Target, the yippee-like protein: MGLSYNVYLNSSRIYGCKNCKTHLSNYDDILSRNFRGQHGKAYLFNTVVNISEAEPVERNMTTGRHIVRDISCRQCNEIVGWKYDKAYEASEGYKEGKFILEAELLVNVR

Starting design, a nanobody: DVQLQASGGGSVQAGGSLRLSCVASQNIFSIKIMGWYRQVPGSQRERVALIIGRAIEYAGSVEGRFTISRDNAKNSIYLQMNNLKPEDSAVYYCRAFDSTSYWGQGTQVTVSS

Computed backbone of the complex, before any changes:
């Protein structure tokens, strides 16, 4: 698929990129608020839209080794969080395919 | 596609108990994140309880009174609701998270004072 247009979410509560307000996810897709990133609080989401994924990197975390990718707003290229590609510890497997968005980098769009 | 069917709602007096069931249309063993949500008409839907891998989270308003569980052999999740209060009255929905998410149809709980 070549260049694609933004997905517009139709949920009652939507998070957008703080810089450009492009829709990123919705309130109902929050899985956990018990995460932290470089900018303080971070939220684990089931689904995120309108992002670009960087190359995967291995990271040693307190919860073990993970493979993650930075994710950026597709419209303005600001980094907004990361995606978990792989969790090597079985107890962390629920993160695989899920996304972190940093709360400080979000704005309520609706 | 996973279809979810919620049941077990009904009317009960305050202090009573109900047990909600949610049956999936197919094997749910690989689905690691499942939960219950509730909604009062005109209000935002709120999360009640969530199984996240091996961990369980409850909304503060129900902690100590509600218990979520799953039975993979029956492709089901349950919500045991004890010491029910009028403010627990709502439509309760089960939800499963995979690459997308699936919602049940909902079951009405009405708690009278």
């Amino acid at each position: 698929m070549g260049l694609s247009y933004n997905v517009y979410l139709n949920s009652s509560r939507i998070y957008g990129c703080k810089n450009c307000k492009t829709h990123l996810s919705n309130y109902d897709d929050i899985l956990s608020r018990n995460f932290r990133g470089q900018h303080g609080k971070a939220y684990l989401f089931n689904t995120v839209v309108n992002i670009s994924e960087a190359e995967p990197v291995e990271r040693n975390m307190t919860t073990g080794r993970h493979i993650v990718r930075d994710i950026s707003c597709r419209q303005c290229n600001e980094i907004v969080g990361w995606k978990y590609d792989k969790a090597y510890e079985a107890s962390e497997g629920y993160k695989e395919g899920k996304f972190i968005l940093e709360a400080e980098l979000l704005v309520n769009v609706r | 596609d996973v279809q979810l069917q919620a049941s077990g709602g009904g009317s009960v007096q305050a202090g009573g108990s109900l047990r909600l069931s949610c049956v999936a249309s197919q094997n749910i063993f690989s689905i690691k994140i499942m939960g219950w949500y509730r909604q009062v008409p005109g209000s935002q839907r709120e999360r009640v309880a969530l199984i996240i891998g091996r961990a369980i989270e409850y909304a503060g308003s129900v902690e100590g009174r509600f218990t979520i569980s799953r039975d993979n052999a029956k492709n089901s999740i349950y919500l045991q609701m004890n010491n029910l209060k009028p403010e627990d009255s709502a439509v309760y929905y089960c939800r499963a998270f995979d690459s997308t998410s699936y919602w049940g149809q909902g079951t009405q709980v009405t708690v009278s004072s």

The site combined helical residues of the target (D28, D29, Y94), loop residues (R13, I30, L31, N34, N46) and the strand residue K98. The binder's three CDR loops and part of its framework faced this surface, with nonpolar packing around the target's L31 and Y94 and polar contacts nearby. Numbering runs sequentially along each chain and follows no antibody scheme.

All structures and binding effects described here were computed, and none was measured in a laboratory. Each trial mutated the parent sequence, meaning the best design up to that point.

## Trial 1: I33L and R54P

Binder I33, in CDR1, packed against the target's L31 and Y94, while R54, in CDR2, grazed target S91. In the prediction, the I33L/R54P variant seemed to bind less strongly than the parent sequence. It had no reliable binding pose, so neither mutation could be singled out, and both were dropped.

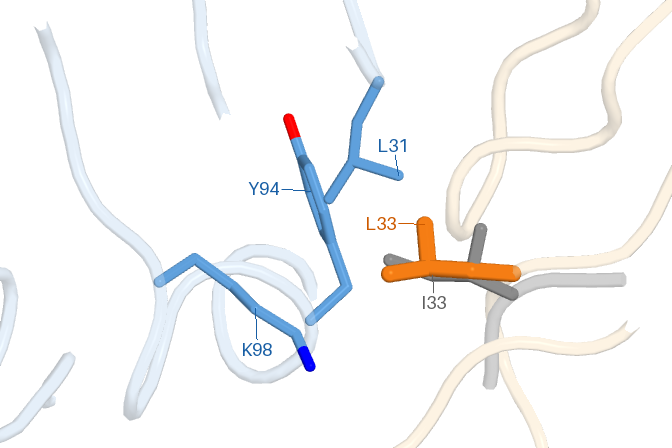
I33L beside target L31, Y94 and K98, with the old side chain gray, the new one orange and target residues blue. Dashes in these pictures mark polar contacts in a single prediction; the discussion ignores those that don't recur across predictions.

## Trial 2: I52W

Binder I52, in CDR2, lay against target Y94. The I52W variant was predicted to be a tighter binder and became the parent sequence.

Tryptophan packed against both L31 and Y94 of the target and hydrogen-bonded to the Y94 backbone, so its broad ring and NH group probably both helped. The interface also shifted: binder I33 and R47 reached target N46 and Y27, respectively, while K32 and I33 left Y94 and Q44 lost its hydrogen bond to R13.

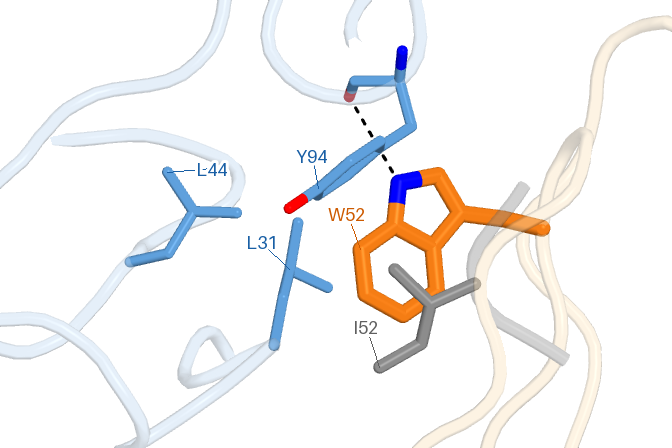
I52W with target L31, L44 and Y94.

## Trial 3: L50W and F97N

Binder L50 (CDR2) and F97 (CDR3) both rested on target L31, and F97 also met N46. Under L50W and F97N, predicted affinity fell sharply, and the pair was discarded. No dependable pose emerged. Tryptophan may have crowded L31, or the small, polar asparagine may have left it poorly covered.

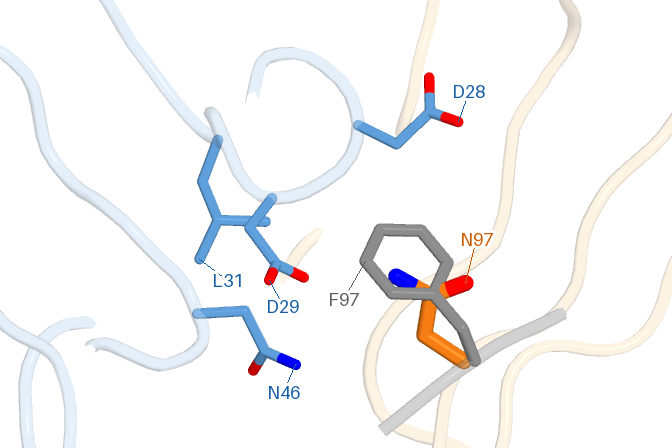
F97N, laid onto the earlier design's pose, with target D28, D29, L31 and N46.

## Trial 4: F97L and D98E

Next to binder F97 and its packing on target L31 and N46, D98 made a backbone hydrogen bond to N46. Together, F97L and D98E pushed computed binding far downward, leaving the parent sequence in place. The pose was uncertain. Losing the flat ring was a plausible cause, although the longer acidic side chain could have contributed.

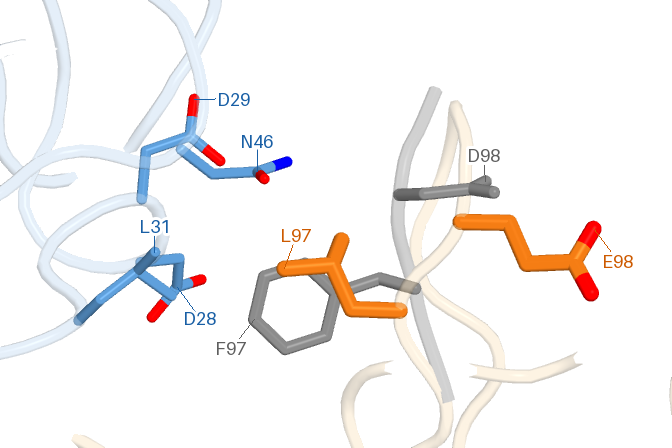
F97L and D98E with target D28, D29, L31 and N46.

## Trial 5: L50F and R95E

Binder L50 touched target L31, and R95, in CDR3, lay along target D28 and hydrogen-bonded to its backbone. Judged against the parent sequence, the L50F/R95E variant's predicted hold was much looser, and it was set aside. No pose could be trusted. Glutamate would place negative charge near the target's acidic D28 and D29, but the added bulk at position 50 may also have mattered.

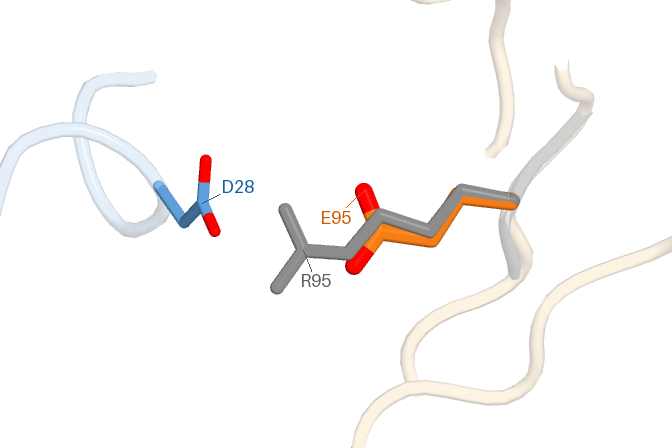
R95E, laid onto the earlier design's pose, with target D28.

## Trial 6: W52L and D98L

Binder W52 covered target L31 and Y94 and bonded to the Y94 backbone, while the backbone of D98 bonded to target N46. The W52L/D98L variant appeared in the model to bind far less strongly, and was not kept. Leucine cannot supply tryptophan's side-chain hydrogen bond, but without a credible pose the cause remained open.

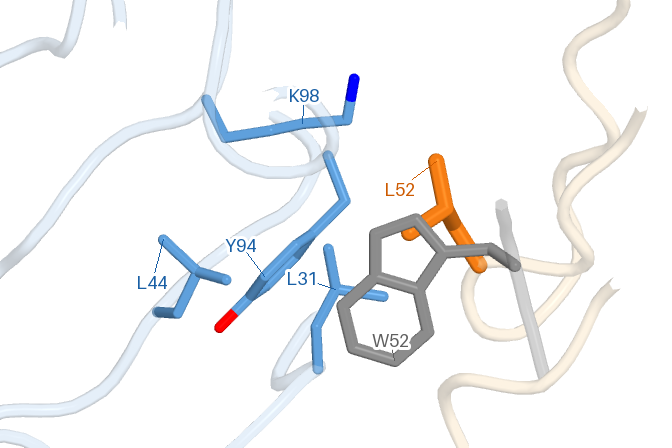
W52L with target L31, L44, Y94 and K98.

## Trial 7: F97Y

The ring of binder F97 sat against target L31 and N46. F97Y was predicted to give a much looser binder, with no settled pose, so phenylalanine stayed. Tyrosine adds only a hydroxyl group, which suggested that this spot had little room or no suitable partner for a polar tip.

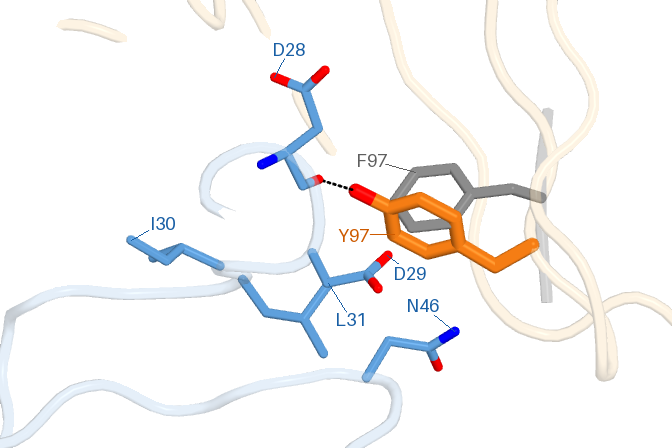
F97Y with target D28, D29, I30, L31 and N46.

## Trial 8: A55I and R95N

Binder A55, in CDR2, touched target Y94, and R95 packed against and hydrogen-bonded to target D28. With A55I and R95N, expected affinity dropped steeply, and neither was retained. The pose was again unreliable. Both variants lacking R95 had fared badly, hinting that its reach and positive charge mattered, though each carried a second mutation.

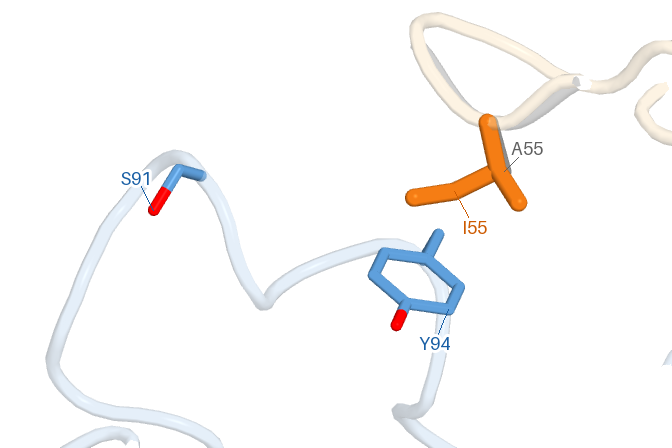
A55I, laid onto the earlier design's pose, with target S91 and Y94.

## Trial 9: W52L and S99T

Binder W52 spanned target L31 and Y94, whereas S99, in CDR3, had no consistent target contact. W52L and S99T pushed predicted binding far upward, and this variant became the parent sequence.

Leucine kept the packing on L31 and Y94 without the hydrogen bond, and threonine brushed target N46 and T47. The contact shifts of trial 2 reversed, returning binder K32 and I33 to Y94 and restoring the bond from Q44 to R13. Threonine may have steadied CDR3, but neither mutation was tested alone. The contrast with trial 6 showed how much the result of W52L depended on its companion.

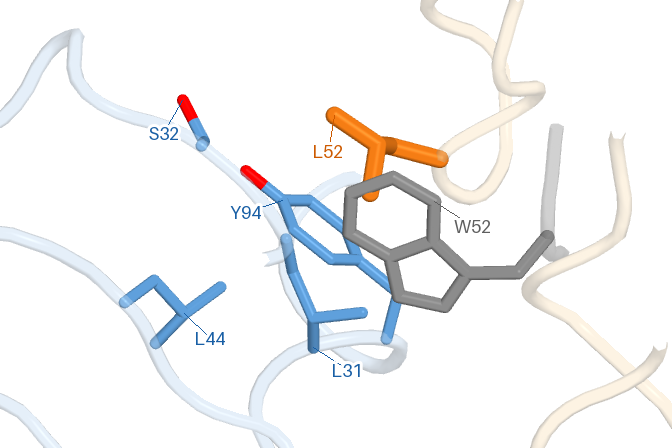
W52L with target L31, S32, L44 and Y94.

## Trial 10: G53Y

Binder G53, in CDR2, made only glancing contact with target Y94. Compared with the parent sequence, the G53Y variant had a far looser modelled hold and was rejected.

Tyrosine packed against target S91 and Y94, and binder R47 gained a hydrogen bond to the target's I30 backbone. These additions did not explain the loss. The loop may have needed a backbone shape that glycine adopts most easily.

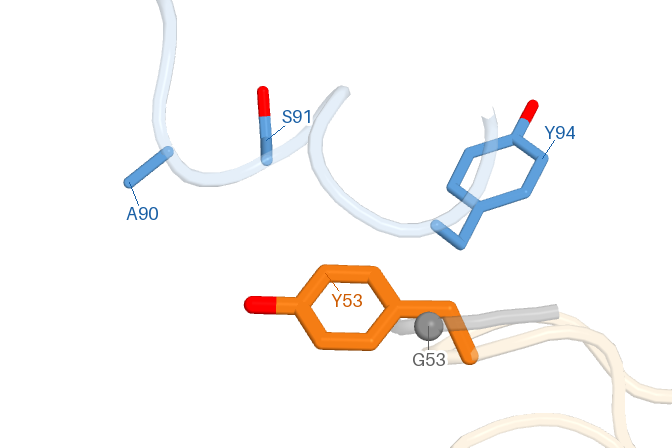
G53Y with target A90, S91 and Y94.

## Trial 11: L52A

Binder L52 packed against target L31 and Y94. The L52A variant seemed, by computation, to bind much less strongly, so leucine remained. No convincing pose was found. A methyl group was probably too small to fill the space that isoleucine, tryptophan and leucine had occupied.

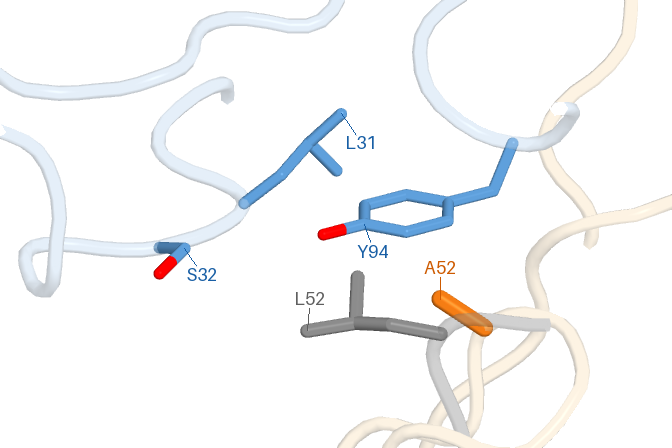
L52A with target L31, S32 and Y94.

## Trial 12: G53P

Binder G53 lay at the edge of target Y94. G53P was expected to make a far weaker binder and was not adopted. Its pose was unresolved. Proline tightly restricts the backbone, so the result fitted the idea that this position needed glycine's freedom.

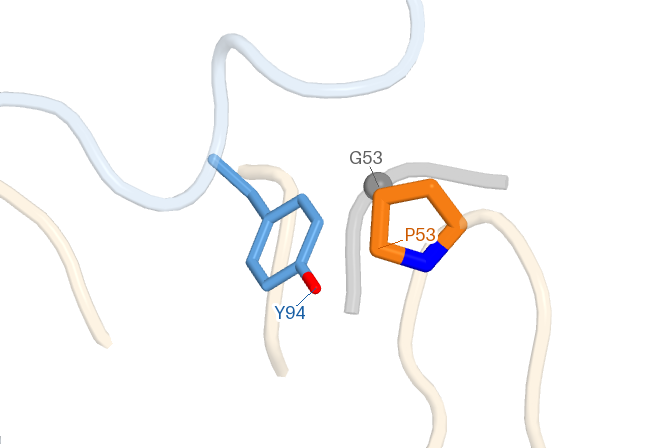
G53P with target Y94.

## Trial 13: G53Y and E57N

Binder G53 skimmed target Y94, while E57, also in CDR2, hydrogen-bonded to target S32 and N34 and packed against S32. Under G53Y and E57N, computed affinity went down sharply, and the parent sequence stood. There was no dependable pose. Because G53Y had been damaging alone, the effect of the shorter, neutral asparagine could not be separated.

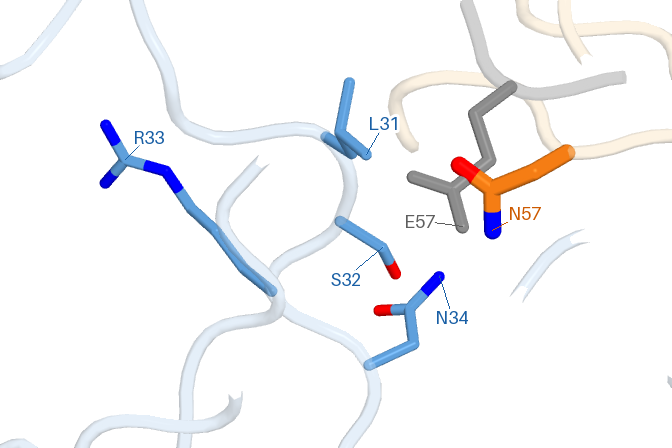
E57N with target L31, S32, R33 and N34.

## Trial 14: E57Q

The carboxylate-bearing binder residue E57 hydrogen-bonded to target S32 and N34. E57Q drove predicted binding far downward, leaving no secure pose, and glutamate was retained. Glutamine has nearly the same length and shape, so the charge, or having both oxygens available to accept hydrogen bonds, was probably important.

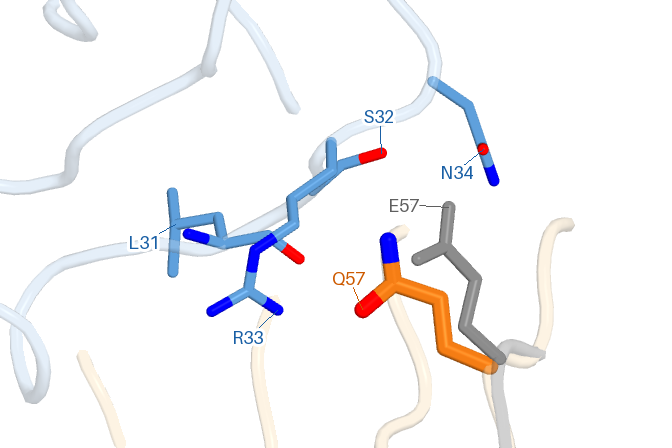
E57Q, laid onto the earlier design's pose, with target L31, S32, R33 and N34.

## Trial 15: F97V

Binder F97 still packed against target L31 and N46. Judged against the parent sequence, the F97V variant's predicted hold was looser, and it was passed over.

Valine reached the same target residues, and binder E57 gained packing on target N34. However, binder L52 left target L31, and R45 lost a backbone hydrogen bond to target R13. The smaller side chain probably covered the patch less well, a cost not offset by relief of a like-charge approach between binder R47 and target R33.

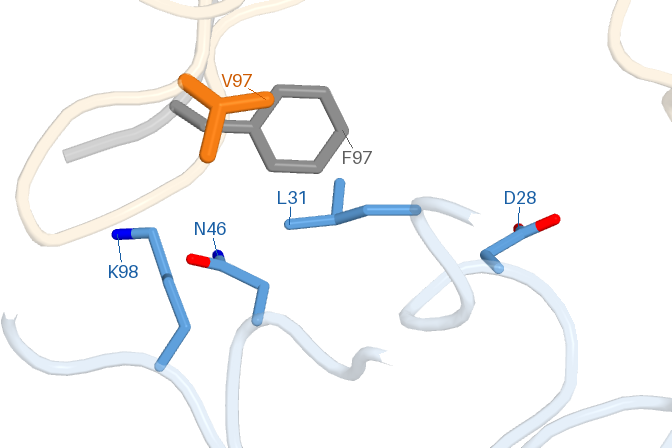
F97V with target D28, L31, N46 and K98.

## Trial 16: D98L

In this parent sequence, binder D98 made a backbone hydrogen bond to target K98. The D98L variant was predicted to bind more strongly and was carried forward.

Leucine preserved that bond, which did not require an acidic side chain. The backbone bond to target N46 passed from binder T100 to T99, so the gain may have reflected a small repositioning of CDR3. W52L and D98L, unfavorable together in trial 6, now coexisted in a design that also carried T99.

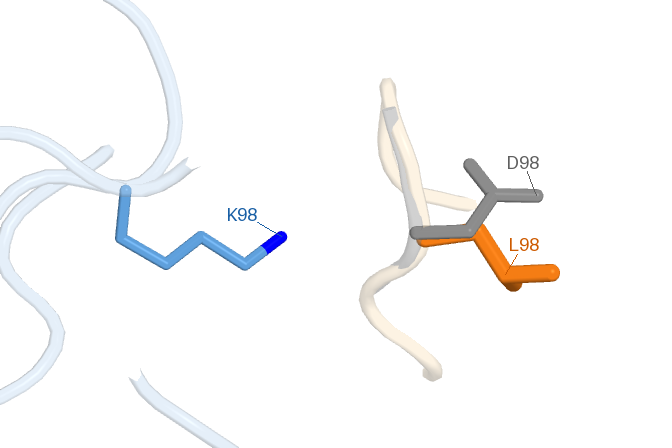
D98L with target K98.

## Trial 17: R54P and A55Y

Binder R54 packed against target S91, and A55 had no lasting target contact in this parent sequence. The R54P/A55Y variant was computed to be a tighter binder and became the new parent sequence.

Proline kept the S91 contact, while tyrosine packed against target E92 and Y94 and hydrogen-bonded to E92. Binder R47 gained a bond to the target's I30 backbone, although R45 lost its backbone bond to R13 and E57 its packing on S32. Tyrosine plausibly extended the interface while proline stiffened the loop, but their contributions were not separated.

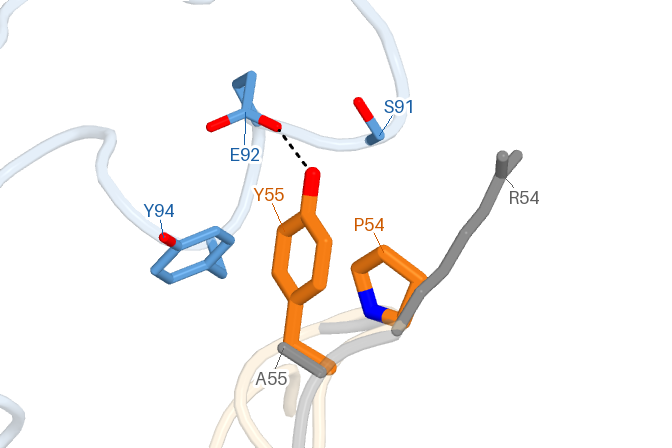
A55Y and R54P with target S91, E92 and Y94.

## Trial 18: L52F and Y55K

Binder L52 rested on target Y94, and Y55 engaged both E92 and Y94. Under L52F and Y55K, predicted affinity fell greatly, and both were discarded.

Phenylalanine still packed against Y94. Lysine packed against and hydrogen-bonded to Y94 but made no contact with E92, despite its opposite charge. Losing E92 was a plausible cause, though a poor fit of phenylalanine could not be excluded.

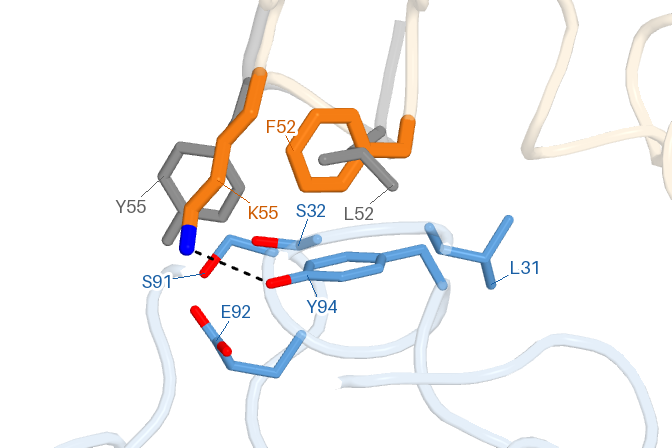
Y55K and L52F with target L31, S32, S91, E92 and Y94.

## The final design

The best design came from trial 17 and carried I52L, R54P, A55Y, D98L and S99T relative to the start. It was predicted to bind far more strongly than the starting nanobody, with a confidently modelled interface.

Final sequence: DVQLQASGGGSVQAGGSLRLSCVASQNIFSIKIMGWYRQVPGSQRERVALILGPYIEYAGSVEGRFTISRDNAKNSIYLQMNNLKPEDSAVYYCRAFLTTSYWGQGTQVTVSS

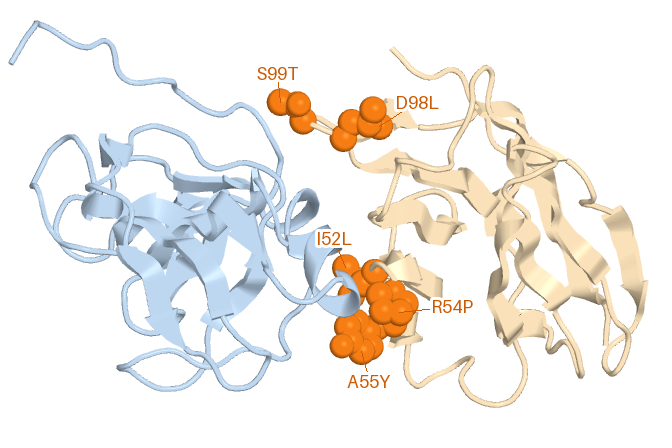
The whole final complex, with the target pale blue, the binder pale orange and side chains that differ from the start as orange spheres.

## What the target wanted

The predictions favored nonpolar cover over the target's L31 and Y94. Binder I33, L50 and F97 covered L31, while K32, I33, L52 and Y55 met Y94. Position 52 needed a substantial hydrophobic side chain, with leucine in the best design. Position 97 did best with phenylalanine, and both valine and tyrosine were worse.

Around this core, the predictions favored glutamate at binder position 57 for target S32 and N34 and, less certainly, arginine at 95 for D28 and D29. Framework Q44 bonded to target R13, and R47 to the backbone of I30 and L31, though neither was varied. In CDR3, L98 and T99 bonded through their backbones to the target's N46, and L98 also to K98. In CDR2, glycine at 53 followed by proline and tyrosine was the preferred arrangement, reaching target S91 and E92.

The changes to avoid were replacing G53, shrinking position 52 to alanine, neutralizing E57 and altering F97. Variants with aromatic residues at 50 or without R95 were also predicted to bind poorly, although each carried another mutation.